Target, a bacterial DsrE/DsrF-like family protein: MIKNKEGKMRKISVLLSFCILFVSACGYDSGNSKNLLIVVTTDDPVTQLMSMVLADRSIKKGATVDMLLCGSAGSLAVKDSAEVFLKPQNTSPQMMLKNLIQQNVNVELCPLYLSNSEKSISNLIDGVSVAKPCRIADKLLNEKTKILSY

Starting nanobody, numbered sequentially along the chain: QVQLQESGGGLVQAGGSLRLSCAASGGIDGLHLIAWFRQAPGKAREFAAGINSVWEKTDYEDSVKGRFTISRDNAKNTMYLQMNSLKPEDTAVYYCAASDLVEMGVKLPEERYNYWGKGTQVTVSS

Predicted starting complex, target first:
């Protein structure tokens, strides 16, 4: 029973009810996307490494991360490619890429890189697969996927 | 090294069916381009059916289209050729072939395939 005679009590009750409703409304996760597709095309090592750092941080926030390597970035997937070691951790983009693979990031290489480099799948670092264009298009058109391009 | 081995060939009456199998020792996952070729008596070896798994395309030689179906089962490391409504002109040695190179097409010259089976004879009697 609400007490209408005590005006001070009605203010407290309304605030508590409003806070409870706010908490219930704020408790709904509005379906934030946890799917991130990172497309790496640059040959700049600092930019490449930053894409890897963002992938890592996104995983730690609960995202599923896919990484697609195209164009000049395709060399990141190739065994024995020249590596550039960057401060402050003295790590290379390829070292970080291998770490992301161990964290179950799906890393795919654009097929046109291989077709135009005369390299085979045996030339790729472990855990990299060849992207299928129709399946990449499905990811790009998925409404729940956020896309980041470097 | 991948080795391919065909099975399922034999003698069949016209209008009949056969299913060819090709087992890939060493795994089929990295073999994005797979195909069946056939060589009729006195003729060159020619493409019959193929799959390019990168581009998700399947293609057939015109004379077998609608009668033959190529498929693959990566879990069993095997590719198949289902041959229906067989005709005497389908009599040939059938070869499975594959490539671990990334190709843009399906119906490609045999030089683009770097793994080959020994062949299996298919004979269609009238």
């Amino acid at each position: 029973m609400i007490k209408n005679k005590e005006g001070k009590m009605r203010k407290i009750s309304v605030l508590l009810s409003f806070c409870i409703l706010f908490v219930s409304a704020c408790g709904y996760d509005s379906g934030n996307s946890k799917n991130l597709l990172i497309v790496v095309t640059t040959d700049d090592p600092v930019t490449q490494l930053m894409s890897m750092v963002l992938a890592d941080r996104s995983i730690k926030k609960g995202a599923t991360v896919d990484m697609l390597l195209c164009g000049s970035a395709g060399s990141l997937a190739v065994k024995d490619s020249a590596e550039v070691f960057l401060k402050p951790q003295n790590t290379s983009p390829q070292m970080m890429l291998k770490n992301l693979i161990q964290q179950n990031v799906n890393v795919e290489l654009c097929p046109l890189y291989l077709s135009n480099s005369e390299k085979s799948i045996s030339n790729l670092i472990d855990g990299v697969s060849v992207a299928k264009p129709c399946r990449i298009a499905d990811k790009l058109l998925n409404e729940k996927t956020k896309i980041l391009s470097y | 090294q991948v080795q391919l081995q065909e099975s399922g060939g034999g003698l069949v009456q016209a209008g009949g069916s056969l299913r060819l199998s090709c087992a890939a020792s060493g795994g089929i996952d990295g073999l994005h381009l797979i195909a069946w070729f056939r060589q009729a008596p006195g003729k060159a070896r020619e493409f019959a059916a193929g799959i390019n798994s990168v581009w998700e395309k399947t293609d057939y030689e015109d004379s077998v289209k609608g009668r033959f179906t190529i498929s693959r089962d990566n879990a069993k490391n095997t590719m198949y050729l289902q041959m229906n409504s067989l005709k005497p002109e389908d009599t040939a040695v059938y070869y499975c072939a594959a490539s671990d190179l990334v190709e843009m097409g399906v119906k490609l010259p045999e030089e683009r395939y770097n793994y080959w089976g020994k062949g299996t004879q298919v004979t269609v009697s009238s």

All structures and outcomes below reflect computed predictions of the interface, and none was measured experimentally.

## Variant 1

Changing the binder's serine 53 to aspartate and valine 102 to tyrosine weakened predicted binding. Val102, in CDR3, had nestled against target Pro111, Leu114 and Val130 and made a backbone hydrogen bond to Ser115, whereas Ser53, in CDR2, only grazed target Lys132. The variant could not be placed reliably, perhaps because tyrosine was too large for the valine's site. The starting design remained the current lead.

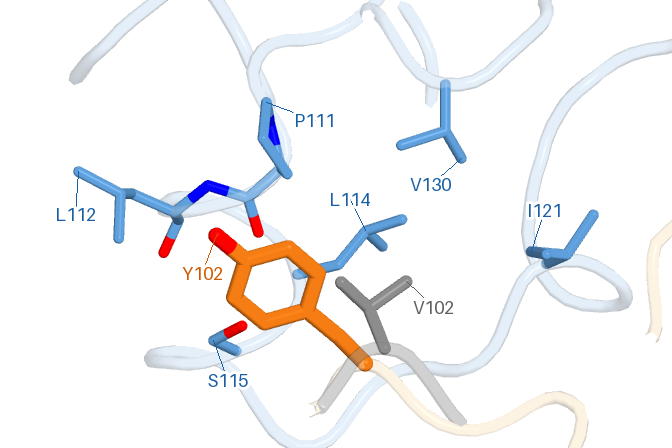
Valine 102 (gray) to tyrosine (orange), overlaid on the earlier pose, with target Pro111, Leu114, Ser115 and Val130 in blue. Here and below, any dashes link polar atoms that lie close in one sampled model; the description keeps to bonds found in a majority of the models.

## Variant 2

With serine 53 to alanine, glutamate 56 to proline and aspartate 100 to tryptophan, the nanobody was predicted to bind much more weakly. Glu56, in CDR2, had rested against target Lys132 and Arg135, forming a salt bridge with the latter, while binder Ser53 and Asp100 made only marginal contact. No dependable pose emerged. Proline removed the charge and constrained the backbone, either of which may have contributed.

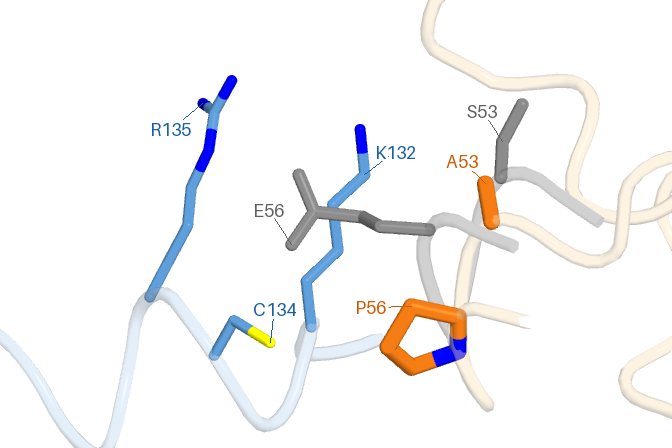
Glutamate 56 to proline and serine 53 to alanine, with target Lys132, Cys134 and Arg135.

## Variant 3

Leucine 33 to serine with glutamate 56 to aspartate gave far weaker predicted binding than the current lead. Binder Leu33, in CDR1, had no persistent target contact, and the variant's placement was uncertain. Aspartate kept the negative charge but was one methylene shorter, possibly too short to pair well with target Arg135.

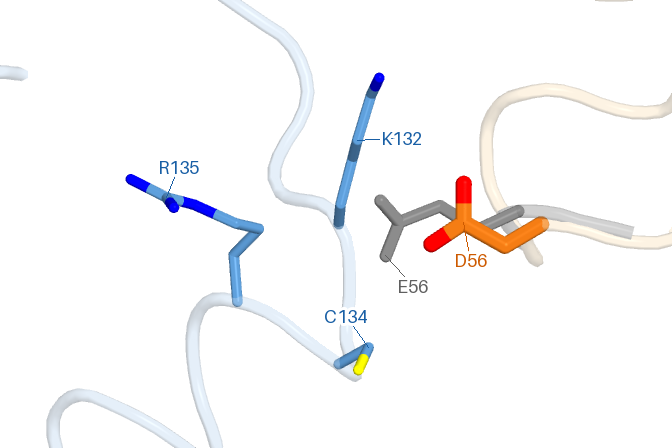
Glutamate 56 to aspartate, with target Lys132, Cys134 and Arg135.

## Variant 4

A variant combining histidine 32 to arginine, serine 53 to threonine and aspartate 100 to asparagine was predicted to bind much more weakly. Binder His32 had lain against target Ile121, and Asp100 had brushed target Ser120 and Ile121. A long, charged arginine may have suited that nonpolar side chain poorly, but without a reliable structure the cause remained open.

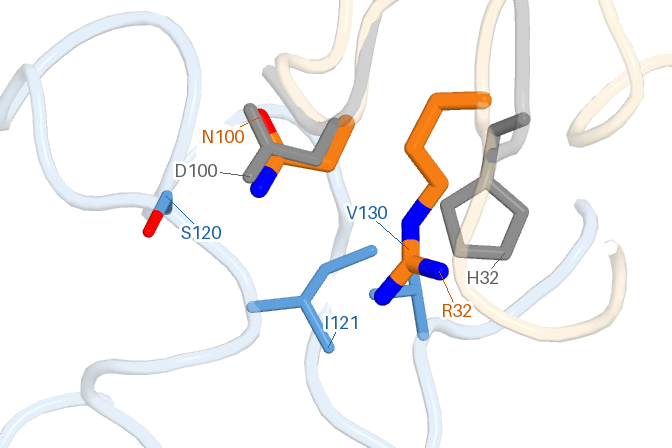
Histidine 32 to arginine and aspartate 100 to asparagine, overlaid on the earlier pose, with target Ser120, Ile121 and Val130.

## Variant 5

Predicted binding fell sharply on changing valine 54 to tyrosine and glutamate 56 to tyrosine. Binder Val54 had shared target Pro111 and Val130 with Val102. The new contacts could not be established, but one ring may have crowded this hydrophobic patch, while the other could not replace the salt bridge to target Arg135.

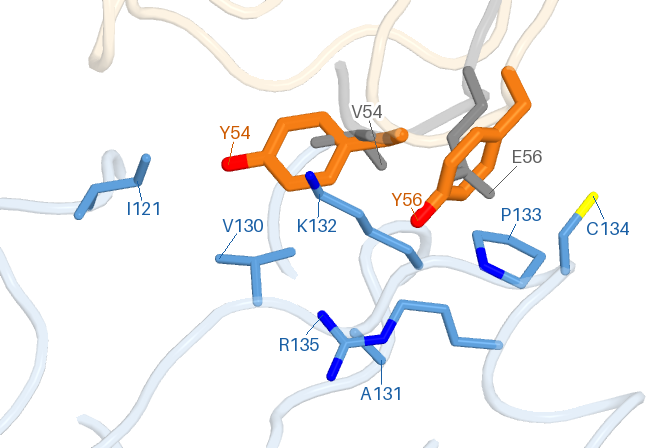
Valine 54 to tyrosine and glutamate 56 to tyrosine, with target Val130, Lys132, Pro133 and Arg135.

## Variant 6

Valine 54 to phenylalanine and methionine 104 to glutamine produced a nanobody expected to bind far more weakly. Both original side chains had made nonpolar contacts, Val54 with target Pro111 and Val130, and Met104 with target Leu112. No convincing complex was obtained. As in variant 5, an aromatic ring at position 54 may have been too bulky, although glutamine could also have contributed.

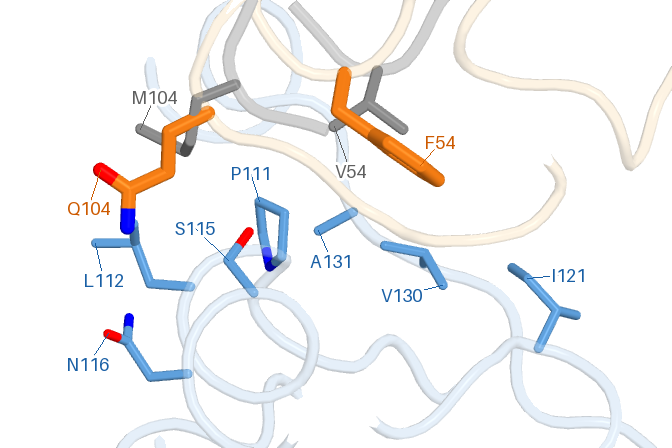
Valine 54 to phenylalanine and methionine 104 to glutamine, with target Pro111, Leu112, Ser115 and Val130.

## Variant 7

Together, glycine 30 to asparagine, glutamate 56 to aspartate and aspartate 100 to threonine greatly weakened modelled binding. Binder Gly30 and Asp100 had only skimmed the surface around target Ile121, leaving Glu56 as the one firmly engaged residue among the three. Its shortening was therefore a plausible cause, though the variant's pose was unresolved.

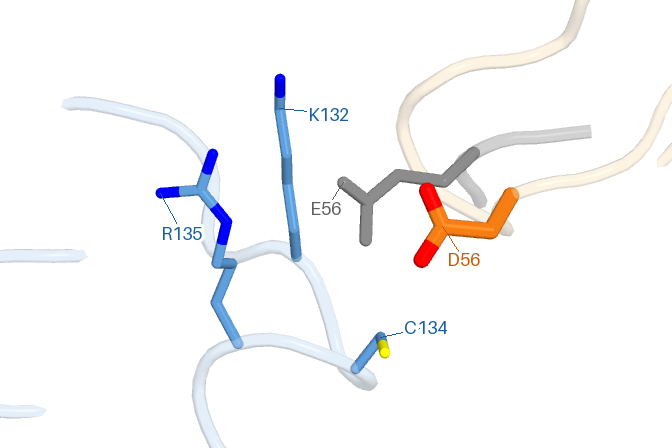
Glutamate 56 to aspartate beside target Lys132, Cys134 and Arg135.

## Variant 8

Pairing leucine 33 to glycine with glutamate 56 to aspartate gave a variant predicted to bind much more weakly. Its contacts could not be assigned. The result again suggested that reach toward target Arg135 mattered, but glycine might also have loosened CDR1.

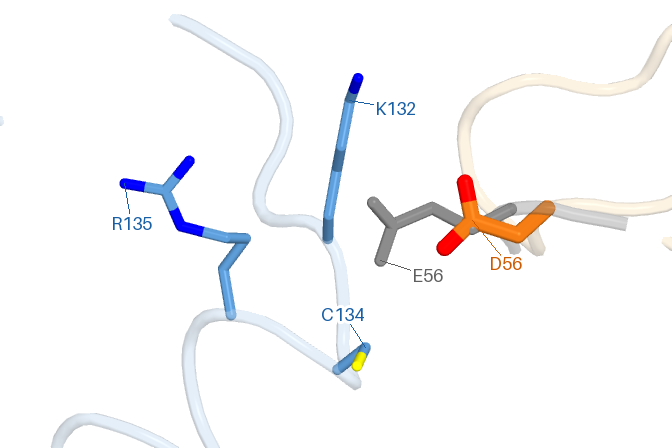
Target Lys132, Cys134 and Arg135 around the glutamate 56 to aspartate substitution.

## Variant 9

Glycine 30 to aspartate, glutamate 56 to glycine and aspartate 100 to glutamine led to a large drop in predicted affinity. Glycine eliminated the side chain that had engaged target Lys132 and Arg135, and no trustworthy pose remained. The acid added in CDR1 apparently offered no adequate replacement.

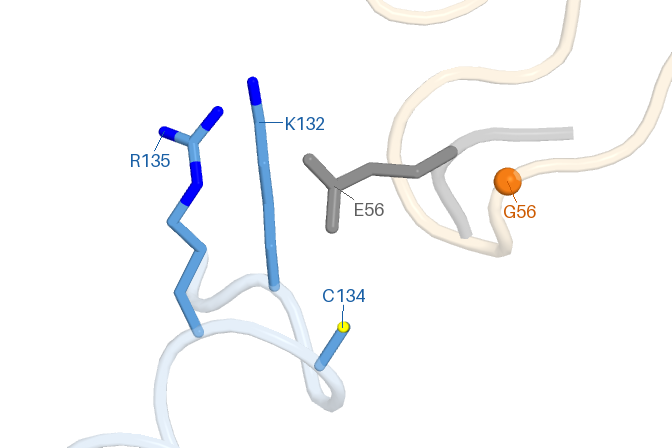
Glutamate 56 to glycine, with target Lys132, Cys134 and Arg135.

## Variant 10

The nanobody carrying aspartate 29 to lysine, serine 53 to isoleucine and glutamate 56 to aspartate was predicted to bind far more weakly. Binder Asp29 had made no lasting contact, and the variant could not be positioned with confidence. Shortening Glu56 while adding positive charge may have worsened the match to target Lys132 and Arg135. The starting design was still the current lead.

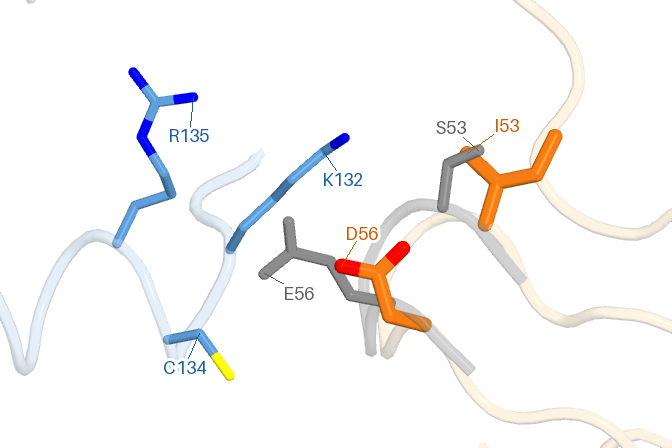
Glutamate 56 to aspartate and serine 53 to isoleucine, with target Lys132, Cys134 and Arg135.

## Variant 11

With histidine 32 to glycine and methionine 104 to histidine, the nanobody was predicted to bind more tightly and became the current lead. Gly32 kept only a glancing contact with target Ile121. Whereas Met104 had leaned on target Leu112, His104 lay against target Ser115 and hydrogen-bonded to it, a suitable pairing of polar groups.

Nearby, binder Asp100 gained a backbone-to-backbone hydrogen bond with target Ile121. Val102 now pressed against target Ser115 but lost its hydrogen bond to that residue and its contact with Val130. Removing the His32 side chain may have let CDR3 settle differently, although neither substitution was tested alone.

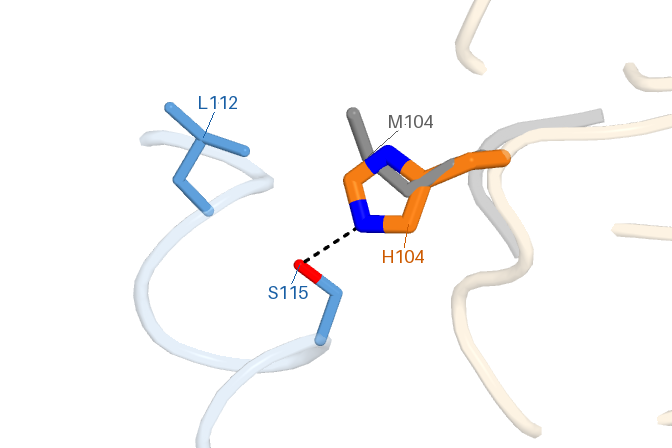
Methionine 104 to histidine, with target Leu112 and Ser115.

## Variant 12

Serine 53 to arginine and tryptophan 55 to leucine made predicted binding much weaker than that of the current lead. Binder Trp55 had spanned target Pro111, Leu112 and Pro133, a nonpolar surface well suited to a broad indole ring. The variant had no reliable pose. Leucine probably covered less of this surface, and arginine may have been repelled by target Lys132.

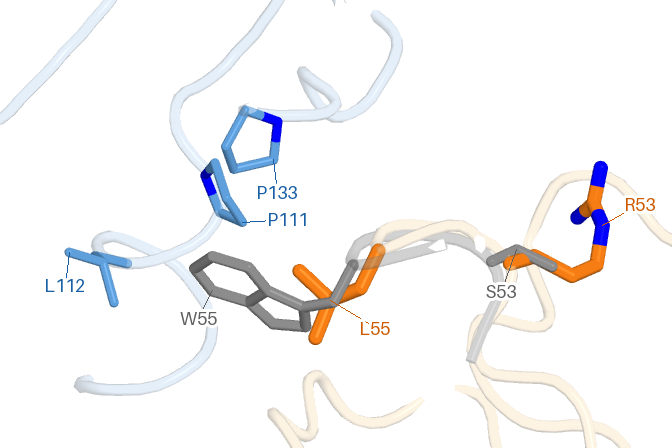
Tryptophan 55 to leucine and serine 53 to arginine, overlaid on the earlier pose, with target Pro111, Leu112 and Pro133.

## Variant 13

A variant with glycine 30 to aspartate and aspartate 100 to proline was predicted to bind more weakly and was not retained. Asp30 contacted target Ser122, whereas Gly30 had merely grazed Ile121. Pro100 preserved the backbone hydrogen bond with target Ile121 and added contact with Ser120. These contacts did not explain the decline, which might have reflected strain in the loops.

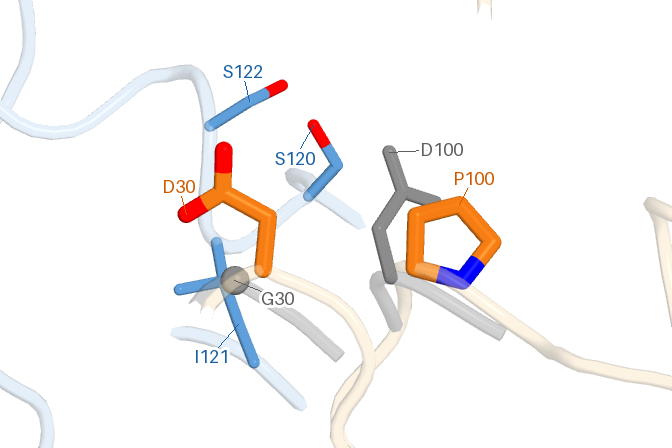
Aspartate 100 to proline and glycine 30 to aspartate, with target Ser120, Ile121 and Ser122.

## Variant 14

Changing aspartate 100 to glutamate and valine 102 to methionine greatly reduced computed affinity. In the current lead, Val102 sat among target Pro111, Leu114, Ser115 and Ile121, and Asp100 bonded to the Ile121 backbone. Longer side chains may have pushed CDR3 out of this close fit, but the new arrangement was too uncertain to confirm it.

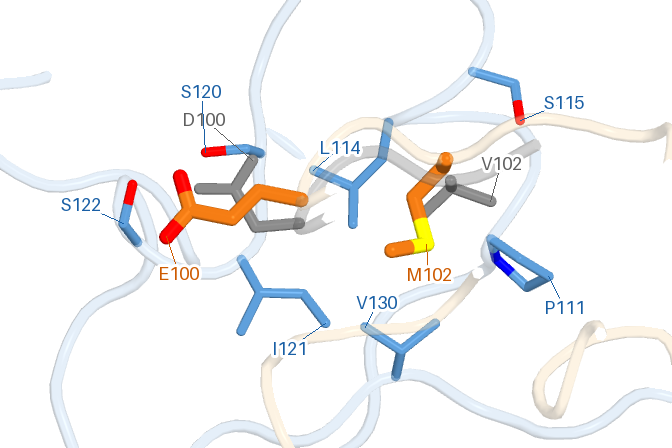
Valine 102 to methionine and aspartate 100 to glutamate, with target Pro111, Leu114, Ser115 and Ile121.

## Variant 15

Leucine 33 to serine, serine 53 to valine and aspartate 100 to tyrosine gave a nanobody predicted to bind more tightly, and all three entered the current lead. Tyr100 kept the backbone hydrogen bond with target Ile121 and also packed against that residue, as suited an aromatic ring beside an aliphatic side chain. Like their predecessors, Ser33 made no persistent contact and Val53 only brushed target Lys132.

Elsewhere, binder Asp29 gained a salt bridge with target Lys132, although framework Arg72 brought a positive charge near the same lysine, and binder Leu101 lost contact with target Ser120. The gain could not be assigned to one substitution. Its compatibility with Ser33 did, however, point toward Asp56 as the liability in variant 3.

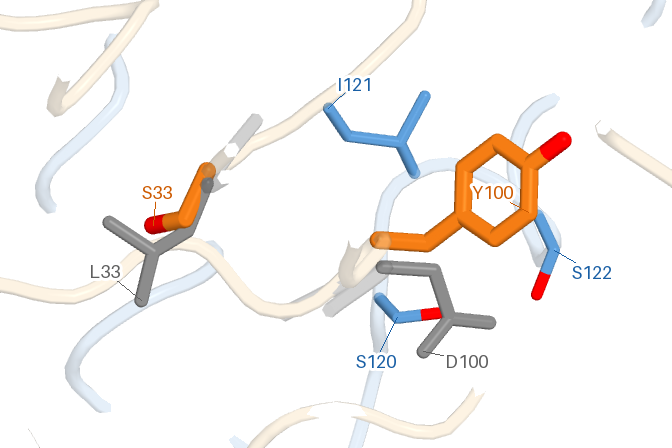
Aspartate 100 to tyrosine and leucine 33 to serine, with target Ser120, Ile121 and Ser122.

## Variant 16

After changing aspartate 29 to proline, glutamate 56 to arginine and valine 102 to leucine, predicted binding was far weaker. The acids that had paired with target Lys132 and Arg135 were both gone, one replaced by a potentially repulsive charge. Leucine may also have fitted poorly among target Pro111, Leu114 and Ile121. No credible pose was found, and the current lead stood.

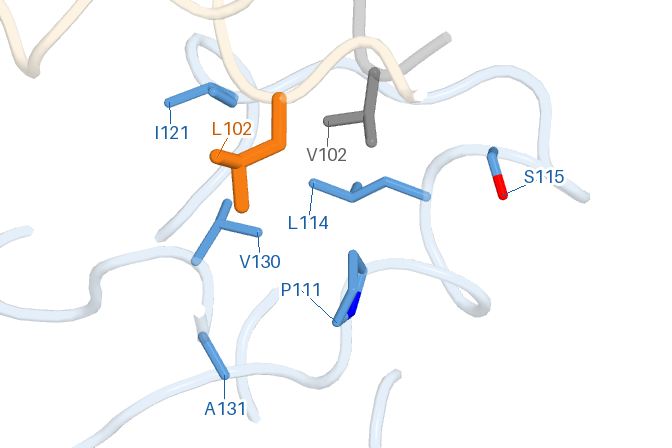
Valine 102 to leucine, overlaid on the earlier pose, with target Pro111, Leu114, Ser115 and Ile121.

## Variant 17

The binder substitutions valine 54 to isoleucine and arginine 112 to lysine tightened predicted binding, and both were carried forward. Ile54 met target Pro111 and Val130, as valine had, while binder Val102 regained its backbone hydrogen bond to target Ser115. Binder residue 112 lacked stable target contact before and after. Isoleucine's extra carbon plausibly filled the hydrophobic patch better, though an indirect effect of the lysine could not be excluded.

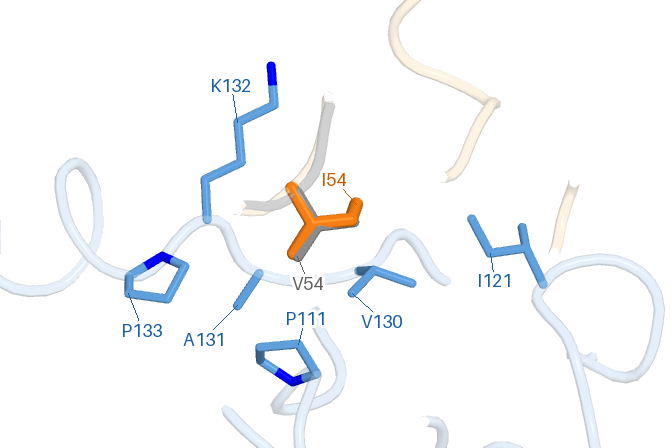
Valine 54 to isoleucine, with target Pro111, Ile121, Val130 and Pro133.

## Variant 18

With tyrosine 100 to phenylalanine and valine 102 to glycine, the nanobody was expected to bind much more weakly than the current lead. Phenylalanine retained the ring available to target Ile121, whereas glycine removed the side chain that had met target Pro111, Leu114 and Ile121. Loss of the valine seemed the likelier cause, although the variant's contacts could not be determined.

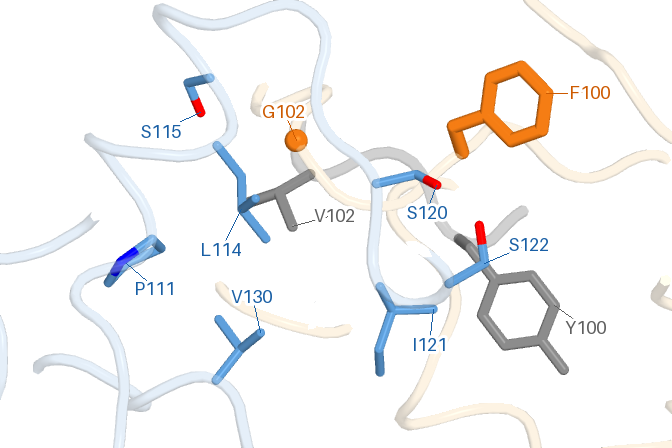
Valine 102 to glycine and tyrosine 100 to phenylalanine, with target Pro111, Leu114, Ser115 and Ile121.

## Final design and target preferences

Variant 17 was the best design overall and was predicted to bind far more tightly than the starting nanobody, with a confidently modelled interface. It had acquired Gly32, Ser33, Val53, Ile54, Tyr100, His104 and Lys112.

Final sequence: QVQLQESGGGLVQAGGSLRLSCAASGGIDGLGSIAWFRQAPGKAREFAAGINVIWEKTDYEDSVKGRFTISRDNAKNTMYLQMNSLKPEDTAVYYCAASYLVEHGVKLPEEKYNYWGKGTQVTVSS

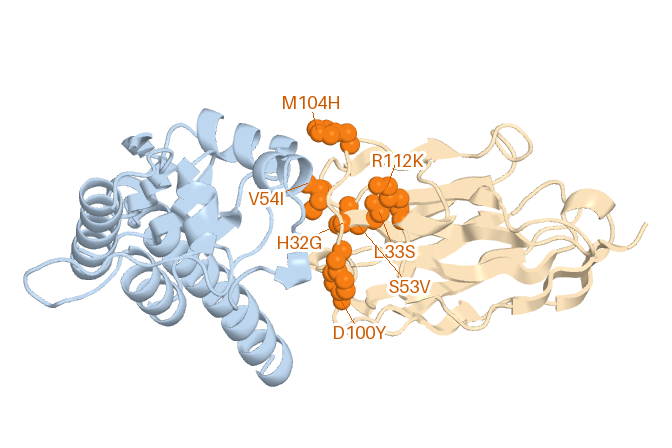
The final complex, with the target in pale blue, the binder in pale orange and side chains differing from the start as orange spheres.

The predictions favored closely fitted nonpolar side chains around target Pro111, Leu114, Ile121, Val130 and Pro133: isoleucine or valine at binder position 54, tryptophan at 55 and valine at 102. Tyrosine at 100 added packing against target Ile121, and backbone hydrogen bonds from positions 100 and 102 tied CDR3 to target Ile121 and Ser115. They also favored acids facing the target's basic residues, with Glu56 reaching Arg135 and Asp29 pairing with Lys132. Binder Gly32 and His104 helped as a pair, although neither was among the final design's main contacts.

The predictions disfavored variants with an aromatic residue at 54, leucine at 55, any tested replacement of Glu56, even aspartate, or a larger or smaller residue at 102. Because every variant combined substitutions, these preferences were inferred from contacts and patterns across the variants.